# Shaping a minibinder for an archaeal Toprim domain

The target is a Toprim domain-containing protein from a Theionarchaea archaeon, possibly just one domain of it. The site is mostly helical, mixing arginines and glutamates with nonpolar side chains.

Target sequence: MNREKRIETVWQLIQALKNEPDVLILVEGQRDMEALRRLGITHEIKTVGGKRVFDDYSIFEGKNIIILTDFDHAGRVLFNRLRVELEVMGYRPCVYYWTTLRESTRGFIKAIEELDTYVQSMKKEGII

Starting binder, 69 residues: MPPIKLSPATRRLIESIVERNLEIAVRLEDEVFRAEEAGDDDVGETRAIIRVLVAINRFLVRLLKEDDQ

Predicted complex (target, then binder):
């Protein structure tokens, strides 16, 4: 997929995410949340941190769960850990956004916190 | 009648098994991810092992929840 098509995919994915119903987004940290807010994402976002991600699973009831961890090795491990832990509890997180963002931004960003700056840069170039 | 309570030692053992199964399942998911990126679709056995680990943990987590009551 060429660079222009990958950038268009990122933009379309962000717009699709904005329109998803009943979303709960899991991110690694506060800077990731802030980057998503600057992109216009208004869904509920929880940071993954501390010792007890699975202490209270009632927050996941009825939610379209989207995991957006970093794209490096540690972020992939955390993505898989969260996915497995939620599956153990009977939930099925959506893997589409993380997978597509990782592939479409490979070589350019490694973390969700960089996504807003990346998108703004592409707007300045006139690509989106 | 209250649910069956676990001894503290038994509860700790179950918690350690749940953590170990999670670690193994995550490593196996990473193996599957890498294999599929490399075009290797011979991952059925690995996926089956992951399903077993998840099923065991579903049961063990239920026991821990019952113990909390």
């Amino acid at each position: 997929m060429n660079r222009e098509k990958r950038i268009e995919t990122v933009w379309q994915l962000i717009q699709a995410l904005k329109n998803e119903p009943d979303v709960l987004i899991l991110v690694e940290g506060q800077r990731d949340m802030e980057a998503l807010r600057r992109l216009g994402i208004t869904h509920e976002i929880k940071t993954v941190g501390g010792k007890r991600v699975f202490d209270d699973y009632s927050i996941f009831e009825g939610k379209n769960i989207i995991i957006l961890t970093d794209f490096d090795h540690a972020g992939r491990v955390l993505f898989n850990r969260l996915r497995v832990e939620l599956e153990v509890m009977g939930y099925r997180p959506c893997v589409y956004y993380w997978t597509t963002l990782r592939e479409s931004t490979r070589g350019f960003i490694k973390a969700i916190e960089e996504l807003d700056t990346y998108v703004q840069s592409m707007k300045k170039e006139g690509i989106i | 009648m209250p649910p069956i309570k676990l001894s503290p030692a038994t509860r700790r053992l179950i918690e350690s098994i749940v953590e170990r199964n999670l670690e193994i399942a995550v490593r196996l998911e990473d193996e599957v991810f890498r294999a599929e990126e490399a075009g290797d679709d011979d991952v059925g056995e690995t996926r089956a092992i992951i399903r077993v680990l998840v099923a065991i943990n579903r049961f063990l987590v239920r026991l821990l929840k019952e113990d909390d009551q």

The binder's first helix lies against target residues including Arg76, Asn80, Val84 and Arg102, while its second meets Glu87, Val88 and Met89. All structures and effects on binding here are computed, not measured. Each variant is made from, and compared with, the best design so far, called the working design.

## The surface around target Arg83 and Glu87

What happens when binder Glu29 to Asp shortens an acid on the first helix?

Prediction: The replacement is expected to hurt. Asp29 keeps the salt bridge to target Arg83 and avoids the like charge of Glu87, but stops touching Asn80. Binder Phe33 also loses target Trp98, so poorer packing may outweigh the relief from repulsion.

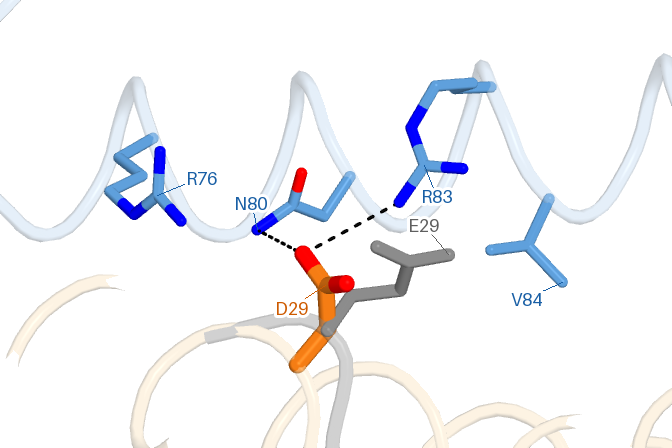
Glu29 to Asp near target Arg76, Asn80, Arg83 and Val84, with the old side chain gray, the new one orange and target residues blue. Here and below, any dashes link polar atoms that lie close in one sampled model; the text counts only contacts that most of the models share.

How does binder Arg58 to Asn fare on the second helix?

Prediction: It comes out behind. Arg58 rests against target Val88 and hydrogen-bonds to the backbone of Glu87. Asparagine may lack the reach, but the variant cannot be placed reliably enough to tell.

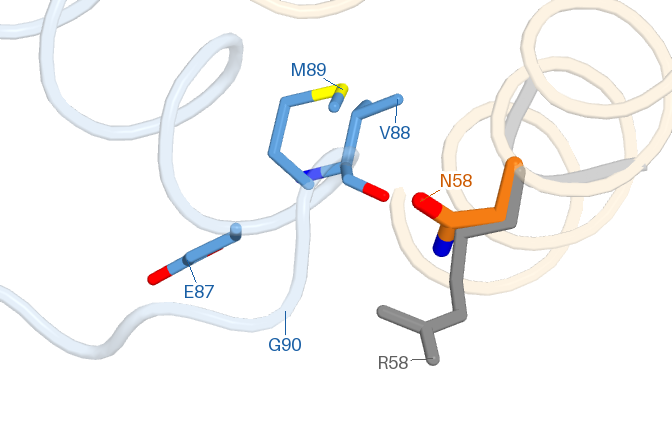
Arg58 to Asn, laid onto the earlier design's pose, with target Glu87, Val88, Met89 and Gly90.

## The region around target Arg76

What does reversing a charge, binder Arg34 to Asp, do?

Prediction: The variant is predicted to bind much more tightly. Arg34 holds a positive charge beside target Arg76, whereas Asp34 forms a salt bridge with it. Binder Asp30 also gains a hydrogen bond to target His73. Turning repulsion into attraction probably explains the gain, and this becomes the working design.

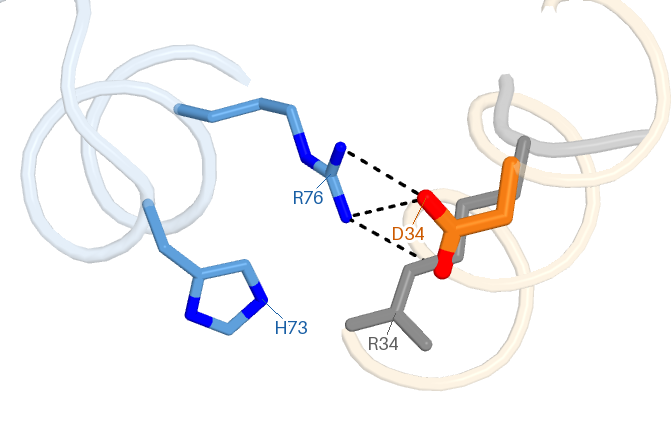
Arg34 to Asp beside target His73 and Arg76.

What if the binder's first helix takes Leu22 to Thr, Asp30 to Asn and Phe33 to Met together?

Prediction: Little changes, and the working design stays. Thr22 only grazes the target residues that leucine covers. Asn30 trades a salt bridge with target Arg76 for hydrogen bonds to Arg76 and Asn80, and Met33 exchanges target Arg102 for Phe79. Gains and losses may cancel.

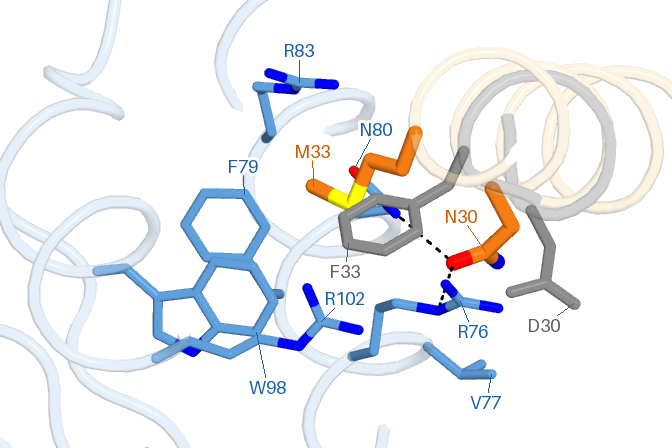
Phe33 to Met and Asp30 to Asn among target residues including Arg76, Phe79, Asn80, Trp98 and Arg102.

## Contacts across both helices

Does binder Lys65 to Arg, late in the second helix, matter?

Prediction: It comes out level and is not kept. Either positive side chain merely brushes target Met89.

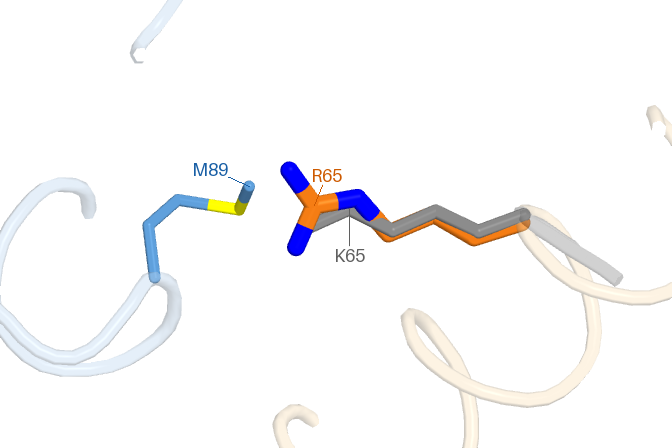
Lys65 to Arg beside target Met89.

What follows from making three binder residues neutral, with Glu29 to Met, Asp34 to Asn and Arg58 to Asn?

Prediction: This variant is far less likely to bind, by the model. Met29 cannot form the salt bridge to target Arg83, and Asn34 offers Arg76 only a hydrogen bond. Asn58 bonds to the target backbone at Val88 instead of Glu87. Lost charge pairing is a plausible cause, though no single replacement can be blamed.

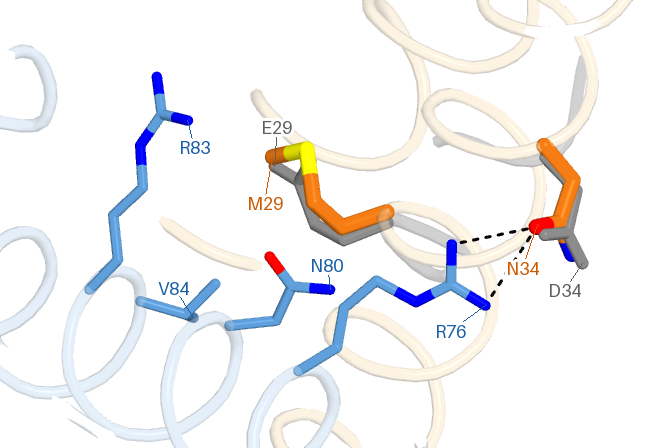
Glu29 to Met and Asp34 to Asn with target Arg76, Asn80, Arg83 and Val84.

How does the site receive aromatic rings, from binder Glu29 to Trp, Glu37 to Tyr and Val61 to His?

Prediction: Weaker binding is expected. Trp29 lies against target Asn80 and Arg83, while His61 keeps Met89 but loses Val88. Tyr37 touches target Arg106, giving up salt bridges to both Arg102 and Arg106. The new packing may not repay those losses.

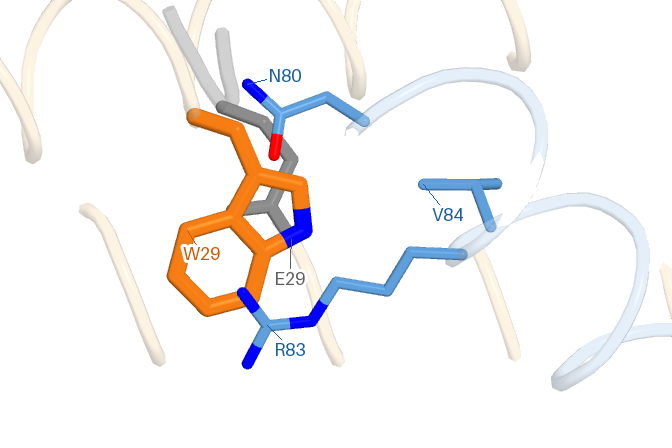
Glu29 to Trp with target Asn80, Arg83 and Val84.

And what of binder Leu22 to Ile, Phe33 to Tyr and Glu37 to Lys?

Prediction: Together they are expected to hurt badly. Ile22 loses target Val84, and Tyr33 leaves Trp98 while gaining a hydrogen bond to Arg102. Lys37 replaces the acid's salt bridges with a positive charge near target Arg106. That repulsion is a likely contributor, although it is not tested alone.

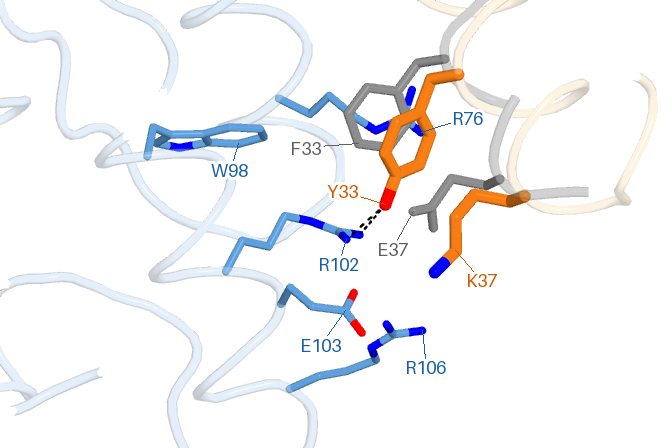
Phe33 to Tyr and Glu37 to Lys with target Arg76, Trp98, Arg102, Glu103 and Arg106.

## The stretch from target Asn80 to Val88

Where do binder Leu22 to Thr, Glu29 to His and Asn57 to Ala lead?

Prediction: The variant comes out ahead, and all three join Asp34 in the working design. Thr22 now sits against target Val84, as do binder Ala25 and Val26. His29 lies along target Asn80 and Arg83, and Ala57 keeps the Val88 contact with a small nonpolar group.

Salt bridges to target Arg81 and Arg83 disappear, as does binder Arg58's hydrogen bond to the target backbone, so none appears essential. A better fit around the target's two valines may compensate, but the credit belongs to the set.

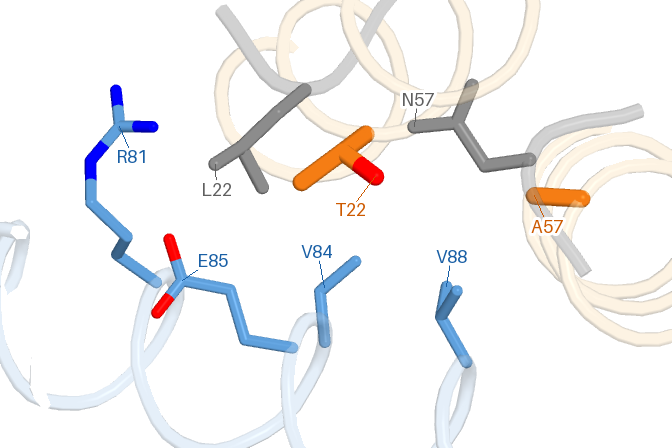
Leu22 to Thr and Asn57 to Ala with target Arg81, Val84, Glu85 and Val88.

What is the effect of binder Val26 to Asn, Asp34 to Tyr and Ala57 to Leu?

Prediction: Binding is modelled as much weaker. With no dependable placement for the variant, only the old contacts offer clues. The replacements put a polar group where valine meets target Asn80, Arg81 and Val84, remove an acid from Arg76, and add bulk at Val88. Any of these could contribute.

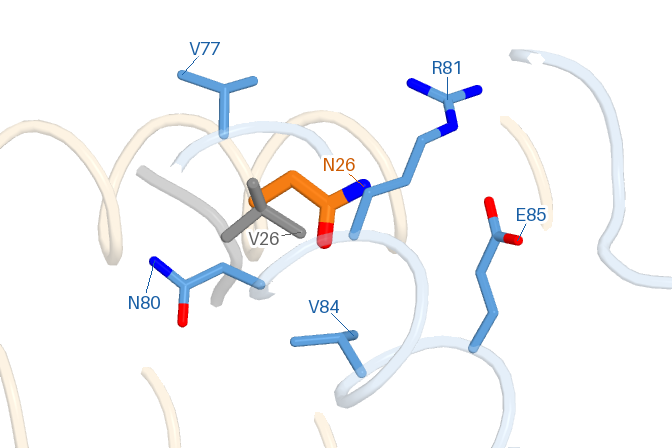
Val26 to Asn with target Val77, Asn80, Arg81, Val84 and Glu85.

What about Met1 to Leu, Glu23 to Asp and Ile56 to Thr, in the binder's opening loop, first helix and second helix respectively?

Prediction: The result is about even, so none is carried forward. The original residues make no lasting target contact. Of the new ones only Asp23 does, forming a salt bridge with target Arg81 that brings no evident benefit.

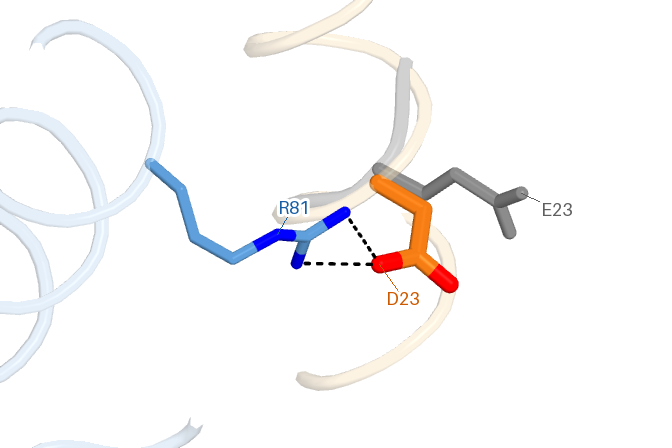
Glu23 to Asp beside target Arg81.

How does the binder's second helix respond to a polar replacement, Val54 to Asn?

Prediction: The variant falls far behind. Val54 rests against target Glu87, whereas Asn54 only skims Asn80, and binder Arg58 loses target Gly90. This suggests that valine helps seat the helix.

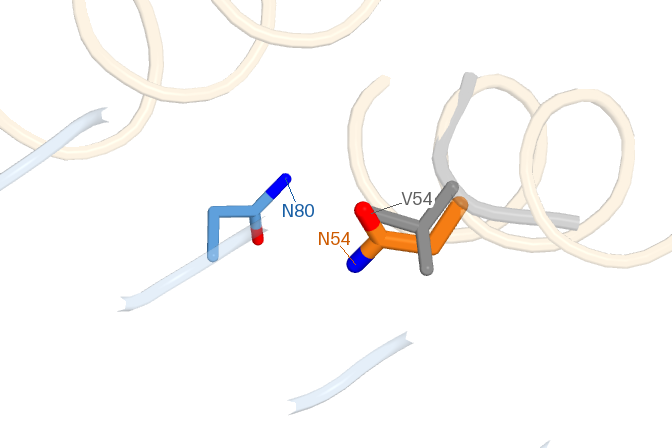
Val54 to Asn near target Asn80, with the old binder laid onto the new pose.

## The binder's acidic face

Does length matter in binder Glu37 to Asp?

Prediction: Binding is expected to stay much the same, and Glu37 remains. Aspartate keeps the salt bridges to target Arg102 and Arg106 and adds one to Arg76, but approaches the negative Glu103. Charge seems to count for more than length here.

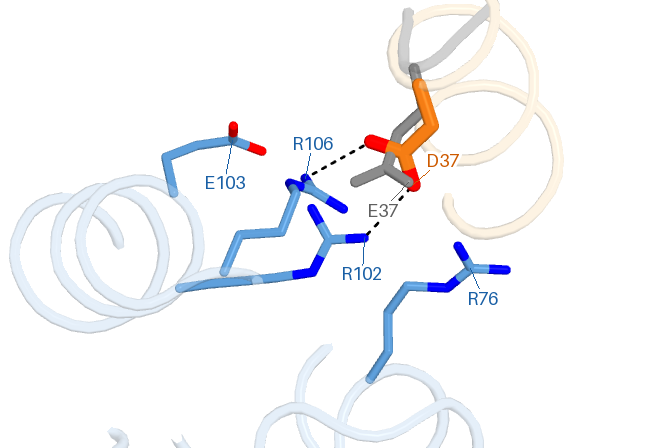
Glu37 to Asp with target Arg76, Arg102, Glu103 and Arg106.

What comes of combining binder Pro2 to Glu, Glu23 to Asp and Asp30 to Asn?

Prediction: The variant roughly ties with the working design, which stands. Glu2 makes no stable contact, and Asp23 again pairs with target Arg81. Asn30 gives up target Arg76 but touches Val77 and hydrogen-bonds to Asn80, perhaps a fair exchange.

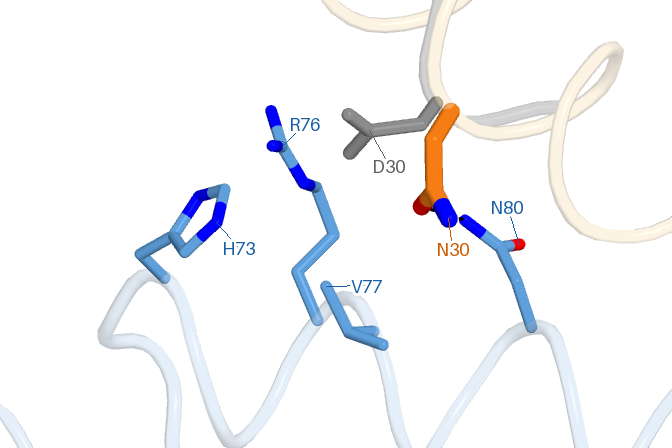
Asp30 to Asn with target His73, Arg76, Val77 and Asn80.

## The binder's nonpolar contacts

What does one more carbon do in binder Val54 to Leu?

Prediction: It makes binding far less likely, by the model. Leu54 still meets target Glu87, but binder Arg58 shifts from target Gly90 to Glu87. Leucine's different shape may disturb the fit, though these modest changes do not fully explain so large a drop.

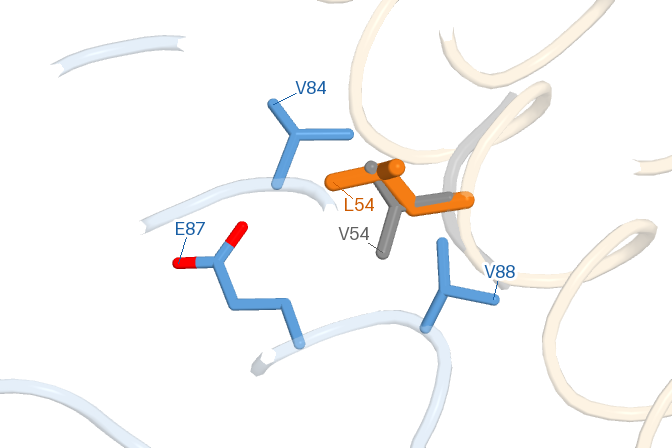
Val54 to Leu with target Val84, Glu87 and Val88.

How do binder Glu19 to Ala, Phe33 to Ile and Ala57 to Phe fare together?

Prediction: The variant is predicted to bind much more weakly, and its position on the target is uncertain. In the working design, Glu19 has no regular partner, Phe33 lies against target Arg76, Trp98 and Arg102, and Ala57 meets Val88. Removing one ring could cost packing, while adding the other could cause crowding.

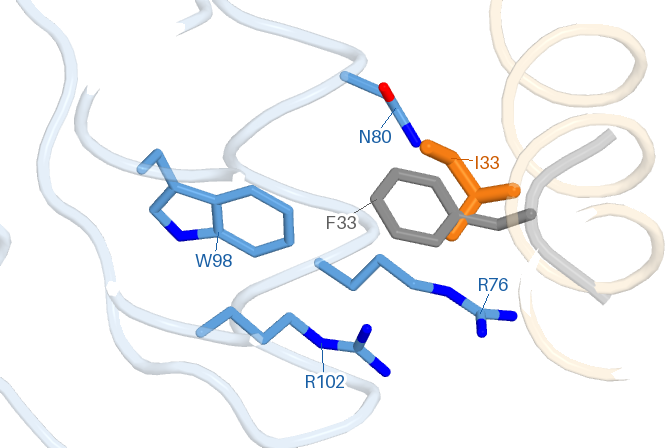
Phe33 to Ile, laid onto the earlier design's pose, with target Arg76, Asn80, Trp98 and Arg102.

## The whole interface

The best design overall carries Leu22 to Thr, Glu29 to His, Arg34 to Asp and Asn57 to Ala. It comes out far ahead of the start in the prediction, with a confidently modelled interface.

Final binder: MPPIKLSPATRRLIESIVERNTEIAVRLHDEVFDAEEAGDDDVGETRAIIRVLVAIARFLVRLLKEDDQ

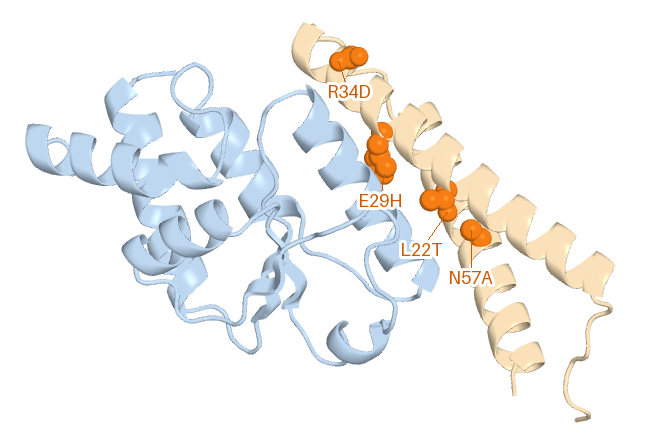
The final complex, with the target pale blue, the binder pale orange and side chains that differ from the start as orange spheres.

So what does this target want? Most clearly, the predictions favor an acid at binder position 34, facing target Arg76. They also support glutamate or aspartate at 37, facing Arg102 and Arg106. Nearby, binder Asp30 and Phe33 add charge pairing and packing, though asparagine and methionine, respectively, are tolerated in combined variants.

Around target Val84 and Val88, the predictions favor compact binder side chains: Ala25 and Val26, with Thr22 and Ala57 supported as a set alongside His29. On the second helix, they favor keeping Val54 and Arg58.

Single replacements argue against arginine at binder position 34, aspartate at 29, asparagine at 58, and leucine or asparagine at 54. Lysine at 37 and bulky residues at 57 also look unfavorable, though that evidence comes only from combinations.